Engineer: Which surface does this nanobody cover on its target, single-stranded DNA-binding protein 1?

The target sequence is MINNVVLIGRLTKDVELRYTPSQVACAQFTLAVNRNFKNQDGQKEADFINCVIWRKSAENLSNWAKKGQLIAITGRIQTRNYENQQGQRVYVTEVVAESFQILEKRDNTANTSSLADSMPDYGPEPDLPF

The starting nanobody is QVQLQESGGGLVQAGGSLRLSCTTSGFISNIDIISWFRQAPGEEREFVGEIILYLDEIRYADSVKGRFTISRDNAKNTFYLQMNSLKTEDTAVYYCARAQFGPGDSFGFPYDPWGQGTQVTVSS

Predicted starting complex, target first:
């Protein structure tokens, strides 16, 4: 059945690369995706989308992308659940990224500080259900 | 509650085979990784192999490649570890465990839950 997601957003922090015991690379990251409009007070709002990426793409993302960088991803929505220490079932919805593209390229040896200056302040990342 | 239960252990002669089962409670389709570990007395737990469900990919430790095979039966919510050409050094308690991602976790995959383990003894 059809399950396809395209997102453009900014990384909320540097990507942390992890490996399974069998050495398959994996990374979790969160994209801040701006809404198309500002609220009534003129302030930007964003959706924080939980994402996971695997294998070589995880390594590449971790190596090439930094906090605040604008990236595009294509992927699928996936759900999972687990029981927490209190025995409550926690449901997680995430995007499994299948590809990514960095949209704010450093054209040559340009200073990356301009990327940090352009990143909006979204405040603290929302708590995740873990 | 999520539970994992191993079965199928026992005594077998070197060169023989055993099949271990790991039966999961009702949410196997949402588990990203099921891993097998083993622990000999006085030693640390050793990775044996895993199935990464999203990728439909199975990986093995070098010490067991070519001898052990992981499979699953989705209808029974069961994962199998087929162990062939067993050696005395394969003697251990075998565990299955589920790996989950979590934000703010330490530098590894947390395993929760673990099964209680099943003893495999390989005699010469």
């Amino acid at each position: 059945m059809i399950n396809n997601v395209v997102l453009i957003g900014r990384l909320t922090k540097d990507v942390e690369l992890r490996y399974t015991p069998s050495q398959v690379a994996c990374a979790q990251f969160t994209l801040a995706v701006n809404r198309n409009f500002k609220n009534q007070d003129g302030q930007k709002e964003a959706d924080f989308i939980n994402c996971v990426i695997w294998r070589k793409s995880a390594e590449n993302l971790s190596n090439w992308a930094k906090k605040g960088q604008l990236i595009a991803i294509t992927g699928r929505i996936q759900t999972r659940n687990y029981e927490n220490q209190q025995g409550q079932r926690v449901y997680v919805t995430e995007v499994v990224a299948e590809s990514f593209q960095i949209l704010e390229k450093r054209d040559n040896t340009a200073n990356t500080s301009s990327l940090a200056d352009s990143m909006p302040d979204y405040g603290p990342e929302p708590d995740l259900p873990f | 509650q999520v539970q994992l239960q191993e079965s199928g252990g026992g005594l077998v002669q070197a060169g023989g085979s055993l099949r271990l089962s790991c039966t999961t409670s009702g949410f196997i389709s949402n588990i990203d990784i099921i891993s097998w570990f083993r622990q000999a007395p006085g030693e640390e737990r050793e990775f044996v192999g895993e199935i990464i469900l999203y990728l439909d990919e199975i990986r093995y430790a070098d010490s067991v490649k070519g001898r052990f095979t992981i499979s699953r039966d989705n209808a029974k919510n069961t994962f199998y570890l087929q162990m062939n050409s067993l050696k005395t050094e394969d003697t251990a308690v075998y565990y299955c465990a589920r790996a989950q991602f979590g934000p703010g976790d330490s530098f590894g995959f947390p395993y929760d839950p673990w099964g209680q383990g099943t003893q495999v003894t390989v005699s010469s």

Analyst: It covers several strands, including target Val24, Cys26 and Trp54, and a loop containing Pro21 and Ser22. Numbering is sequential along each chain, without an antibody scheme. All structures and binding changes here are computed predictions, not measurements.

Engineer: What comes of tyrosine in place of binder Phe27 in CDR1, with leucine in place of Glu50 in CDR2?

Analyst: The pair makes a poorer predicted binder. Phe27 has no stable contact, whereas Glu50 hydrogen-bonds to target Thr20 and Ser22. Leucine cannot make those bonds, a plausible cause, but the variant cannot be placed reliably and neither substitution is isolated.

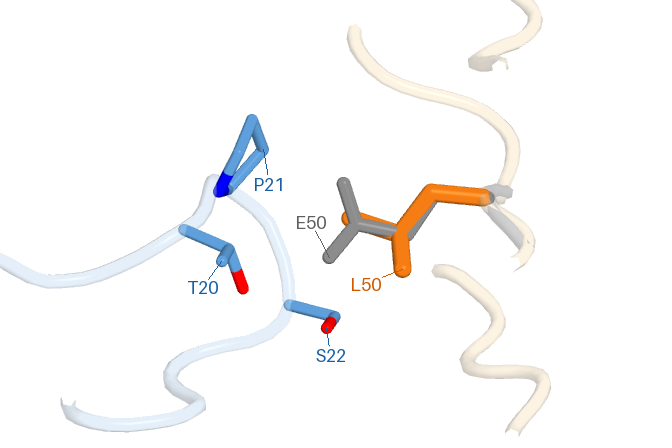
Leucine in place of Glu50 near target Thr20, Pro21 and Ser22, overlaid on the earlier pose, with the old side chain gray, the new orange and the target blue. Dashes in these pictures mark polar contacts in a single prediction; the text follows the consensus of the predictions, so the two can differ.

Engineer: And leucine in place of Tyr111, in CDR3?

Analyst: That is a better predicted binder and becomes the baseline. Both side chains rest against target Pro21. Elsewhere, binder Ser29 and Asn30 gain hydrogen bonds to the backbone of target Asn81 and Thr79, while binder Arg59 loses one to target Ser22. The smaller residue may let the nanobody settle differently.

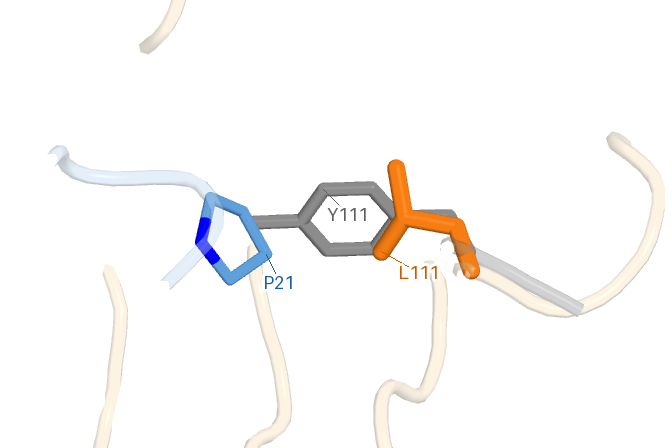
Leucine in place of Tyr111 beside target Pro21, with the old binder overlaid on the new pose.

Engineer: What about leucine in place of Phe101, also in CDR3?

Analyst: Predicted binding is about the same, so the baseline stays. The ring lies against target Cys26, Gln28, Val52, Trp54 and Arg80. Leucine keeps only Gln28 and Arg80, including its backbone hydrogen bond to the latter. New contacts, from binder Gly102 to target Gln28 and binder Phe109 to target Trp54, may compensate.

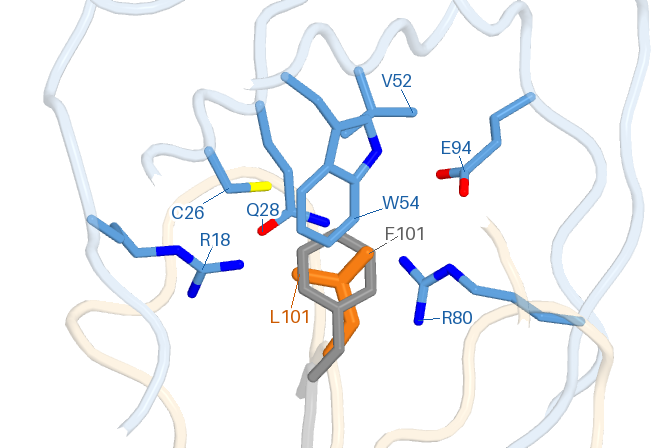
Leucine in place of Phe101 among target Cys26, Gln28, Val52, Trp54 and Arg80.

Engineer: How does lysine in place of Ile52, in CDR2, fare?

Analyst: It is a far poorer predicted binder. Isoleucine sits against target Val24 and Trp54, and with lysine no dependable pose emerges. Burying a charge on that nonpolar patch is probably costly.

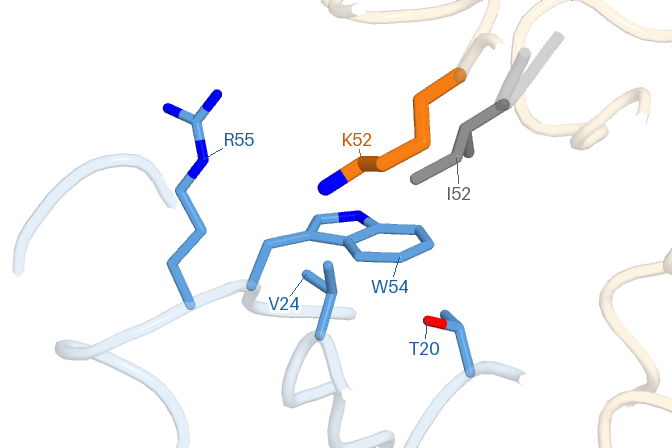
Lysine in place of Ile52 near target Thr20, Val24, Trp54 and Arg55.

Engineer: And glutamate in place of Phe101?

Analyst: A poorer predicted binder results, with its placement uncertain. The ring's partners include the hydrophobic target residues Cys26, Val52 and Trp54. Since leucine is tolerated, this position seems to need nonpolar character more than aromaticity.

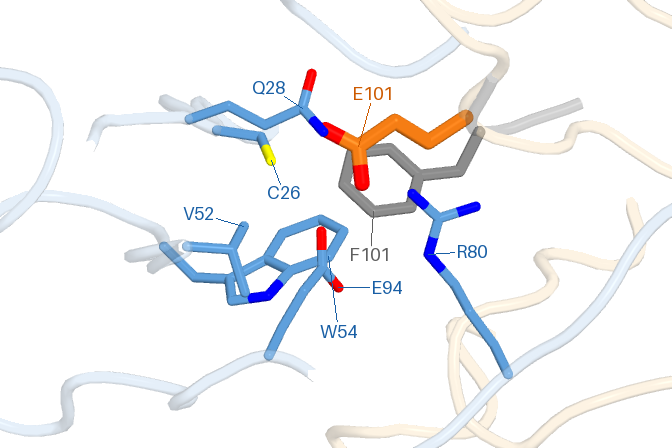
Glutamate in place of Phe101 near target Cys26, Val52, Trp54 and Glu94.

Engineer: What does lysine in place of Glu50 do?

Analyst: It gives a much poorer predicted binder. Glutamate accepts hydrogen bonds from target Thr20 and Ser22, which the longer, positive lysine side chain cannot do. That mismatch is an inference, as the variant has no trustworthy pose.

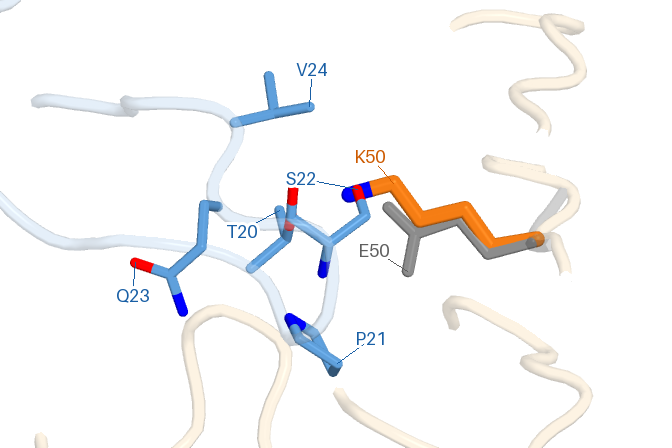
Lysine in place of Glu50, overlaid on the earlier pose beside target Thr20 through Val24.

Engineer: Suppose a round puts aspartate in place of Tyr54 in CDR2 and glutamine in place of Gly102 in CDR3?

Analyst: The variant is a poorer predicted binder, with no clear docking position. Binder Tyr54 spreads across target Val52, Trp54, Gln78, Arg80 and Val96 and hydrogen-bonds to Glu94. Aspartate would cover less and might repel that glutamate. Binder Gly102 only grazes target Gln28 and Arg80, but glutamine could crowd them, so either substitution may be responsible.

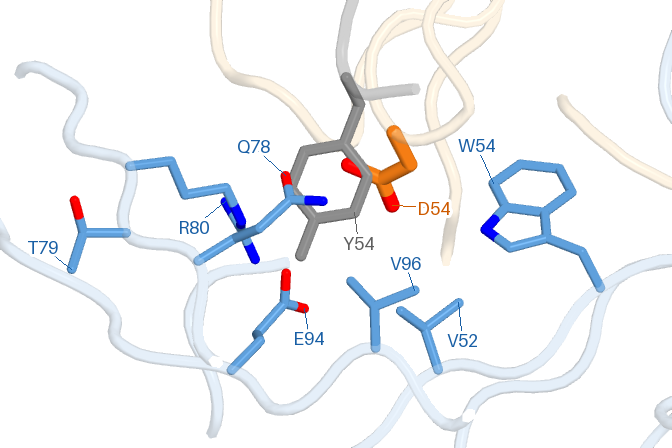
Aspartate in place of binder Tyr54 near target Trp54, Gln78, Arg80, Glu94 and Val96.

Engineer: What about arginine in place of Pro103 and leucine in place of Phe109, both in CDR3?

Analyst: This is a comparable predicted binder, and neither is kept. Proline touches target Tyr82 and Phe130, while arginine finds no lasting partner. Leucine retains phenylalanine's contacts with target Arg18, Thr20 and Cys26 but loses Tyr19. The pose shifts, and gains such as binder Tyr54 against target Arg76 may offset the losses.

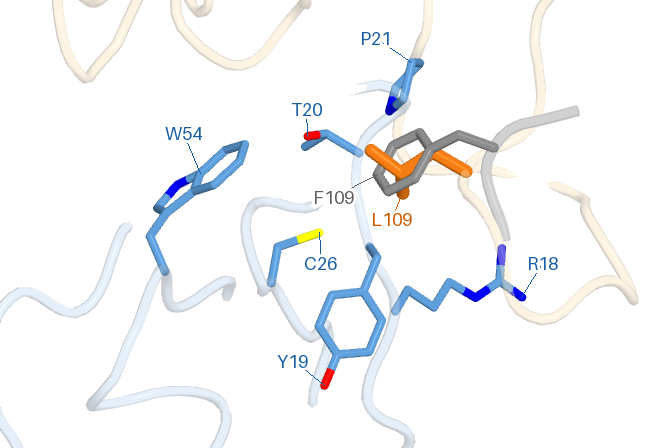
Leucine in place of Phe109 beside target Arg18, Tyr19, Thr20 and Cys26.

Engineer: And glutamate in place of Asn30 in CDR1, with arginine in place of Phe107 in CDR3?

Analyst: Together they make a better predicted binder, the new baseline. Position 30 trades its hydrogen bond to the backbone of target Thr79 for a salt bridge with target Arg89. Neither residue at 107 holds a steady contact. The salt bridge is a tempting explanation, but its share is unknown.

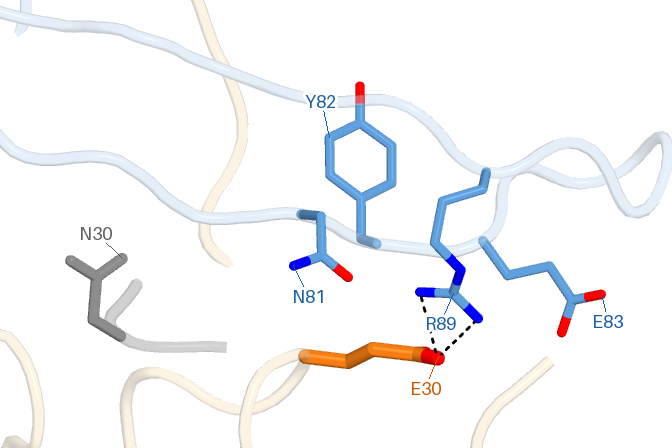
Glutamate in place of Asn30 near target Asn81, Glu83 and Arg89, with the old binder overlaid on the new pose.

Engineer: How about tyrosine in place of Gly104 and lysine in place of Phe109, within CDR3?

Analyst: That combination is a poorer predicted binder. Glycine merely brushes target Gln28, whereas tyrosine, in a shifted pose, reaches target Asn50, Arg80, Tyr82 and Val92. Lysine, however, gives up the ring's packing on target Arg18, Tyr19, Thr20 and Cys26. That loss may outweigh the added contacts.

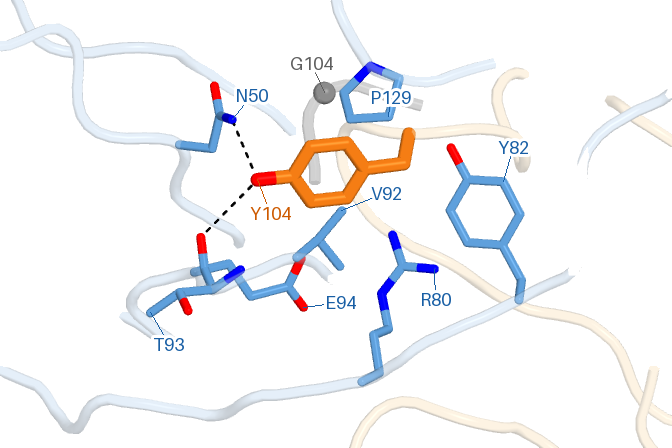
Tyrosine in place of Gly104 near target Asn50, Arg80, Tyr82 and Val92, with the old binder overlaid on the new pose.

Engineer: What follows from tryptophan in place of both Ser35 in CDR1 and Ser106 in CDR3?

Analyst: The result is a poorer predicted binder. Position 35 touches target Pro21 either way, and position 106 goes from skimming target Arg18 to covering Arg18, Cys26, Ala27 and Gln28. But binder Phe109 loses target Cys26, and binder Glu50 loses its bond to the backbone of target Ser22. The bulky rings may displace useful neighbors.

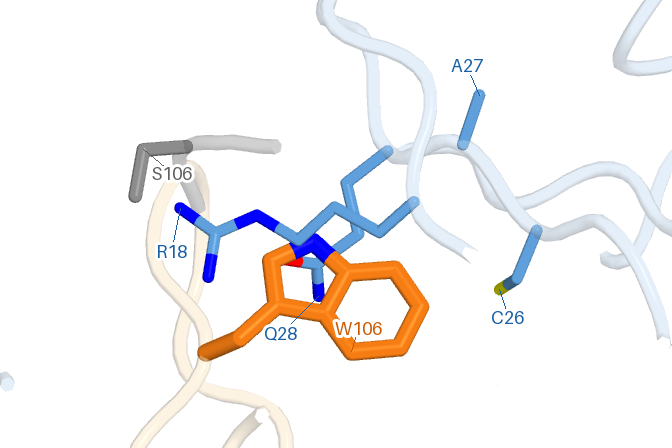
Tryptophan in place of Ser106 near target Arg18, Cys26, Ala27 and Gln28, with the old binder overlaid on the new pose.

Engineer: And serine in place of Ile31, in CDR1?

Analyst: It is a far better predicted binder and takes over as the baseline. Isoleucine has no consistent contact at this stage, while serine hydrogen-bonds to the backbone of target Asn81. Binder Ser29 regains its bond there, and binder Phe27 meets target Asn81 and Arg89, although the Glu30 salt bridge disappears. A small polar residue apparently lets CDR1 fit along this strand.

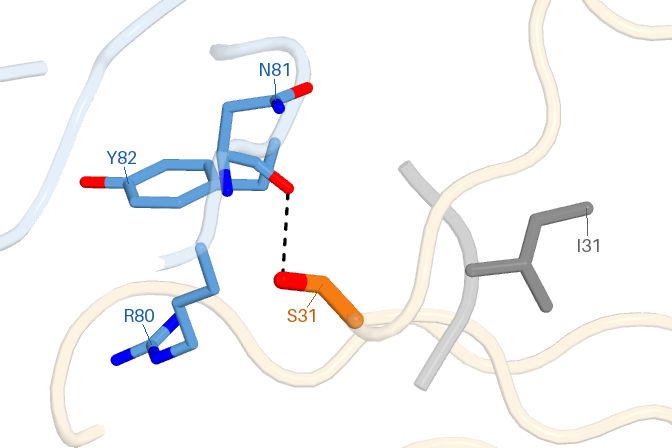
Serine in place of Ile31 beside target Arg80, Asn81 and Tyr82.

Engineer: What about a round with asparagine in place of Glu30 and serine in place of Glu50?

Analyst: It yields a better predicted binder, and both carry forward. Asn30 still leans on target Arg80 and restores the bond to the backbone of Thr79. Ser50 keeps a hydrogen bond to target Ser22 but drops glutamate's contacts with Thr20 and Pro21. Position 50 thus seems not to need a negative charge, though the credit cannot be divided.

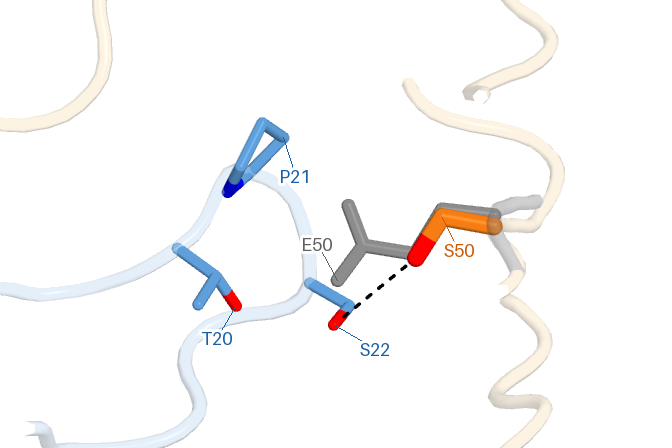
Serine in place of Glu50 beside target Thr20, Pro21 and Ser22.

Engineer: How do isoleucine in place of Leu55, in CDR2, and arginine in place of Phe109 fare?

Analyst: They make a far poorer predicted binder. Either residue at binder position 55 touches target Trp54. Arginine loses the ring's hold on target Arg18, Tyr19, Thr20 and Cys26, and binder Leu111 leaves target Pro21. As with lysine, charge at 109 is the likelier cause, though it never appears alone.

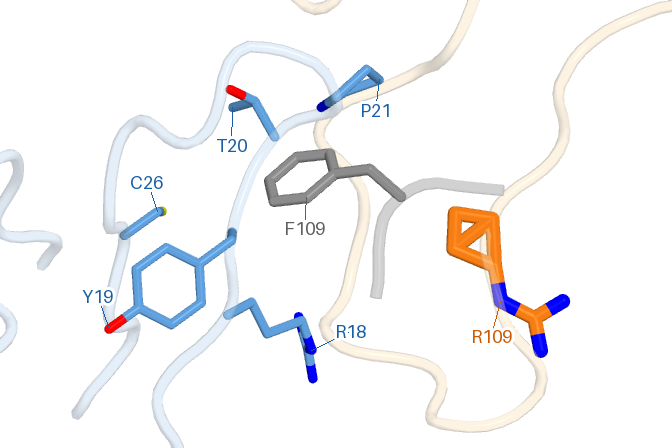
Arginine in place of Phe109 near target Arg18, Tyr19, Thr20, Pro21 and Cys26.

Engineer: And valine in place of Phe27, with tyrosine in place of Leu111?

Analyst: A much poorer predicted binder comes out. Position 27 still contacts target Arg89, and 111 still contacts target Pro21, while binder Ser29 stops packing against target Asn81. These contacts hardly explain so large a drop, although its direction agrees with the earlier preference for Leu111.

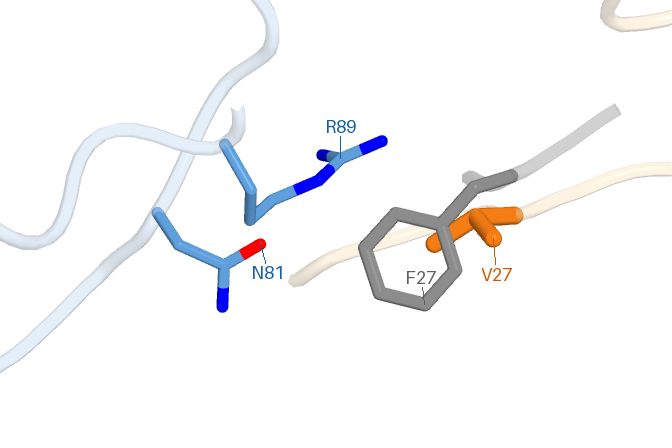
Valine in place of Phe27 beside target Asn81 and Arg89.

Engineer: Which design is best overall?

Analyst: The baseline carrying Ser31, Ser50, Arg107 and Leu111, a far better predicted binder than the start, with a confidently modelled interface.

Its sequence is QVQLQESGGGLVQAGGSLRLSCTTSGFISNSDIISWFRQAPGEEREFVGSIILYLDEIRYADSVKGRFTISRDNAKNTFYLQMNSLKTEDTAVYYCARAQFGPGDSRGFPLDPWGQGTQVTVSS

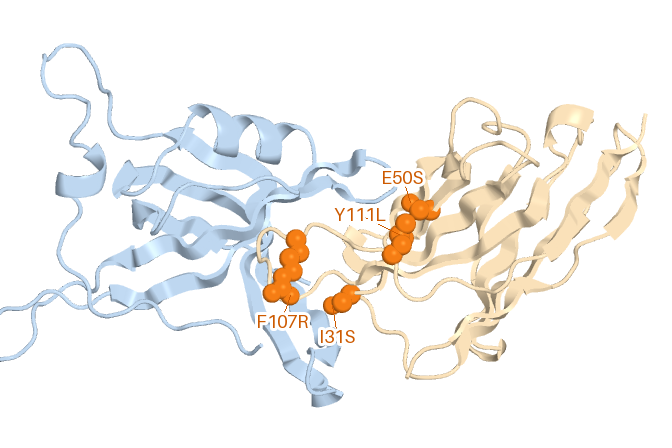
The whole final complex, with the target pale blue, the binder pale orange and side chains that differ from the start as orange spheres.

Engineer: So what does this target want from a binder?

Analyst: The predictions favor a hydrophobic center with small polar residues around it. Binder Ile52, Tyr54 and Phe101 cover the patch around target Val24, Val52 and Trp54, and binder Phe109 covers target Tyr19 and Cys26. Leucine appears tolerable at 101 and 109, and is preferred to tyrosine at 111, against target Pro21.

In CDR1, they favor Ser29, Asn30 and especially Ser31, hydrogen-bonding to the target backbone at Thr79 and Asn81. Binder position 50 suits a hydrogen-bond acceptor for target Ser22, such as serine or glutamate.

They disfavor lysine at binder positions 50 and 52 and glutamate at 101. Paired substitutions also argue, less firmly, against positive charge at 109, aspartate at 54, and large rings that add contacts while disturbing existing ones.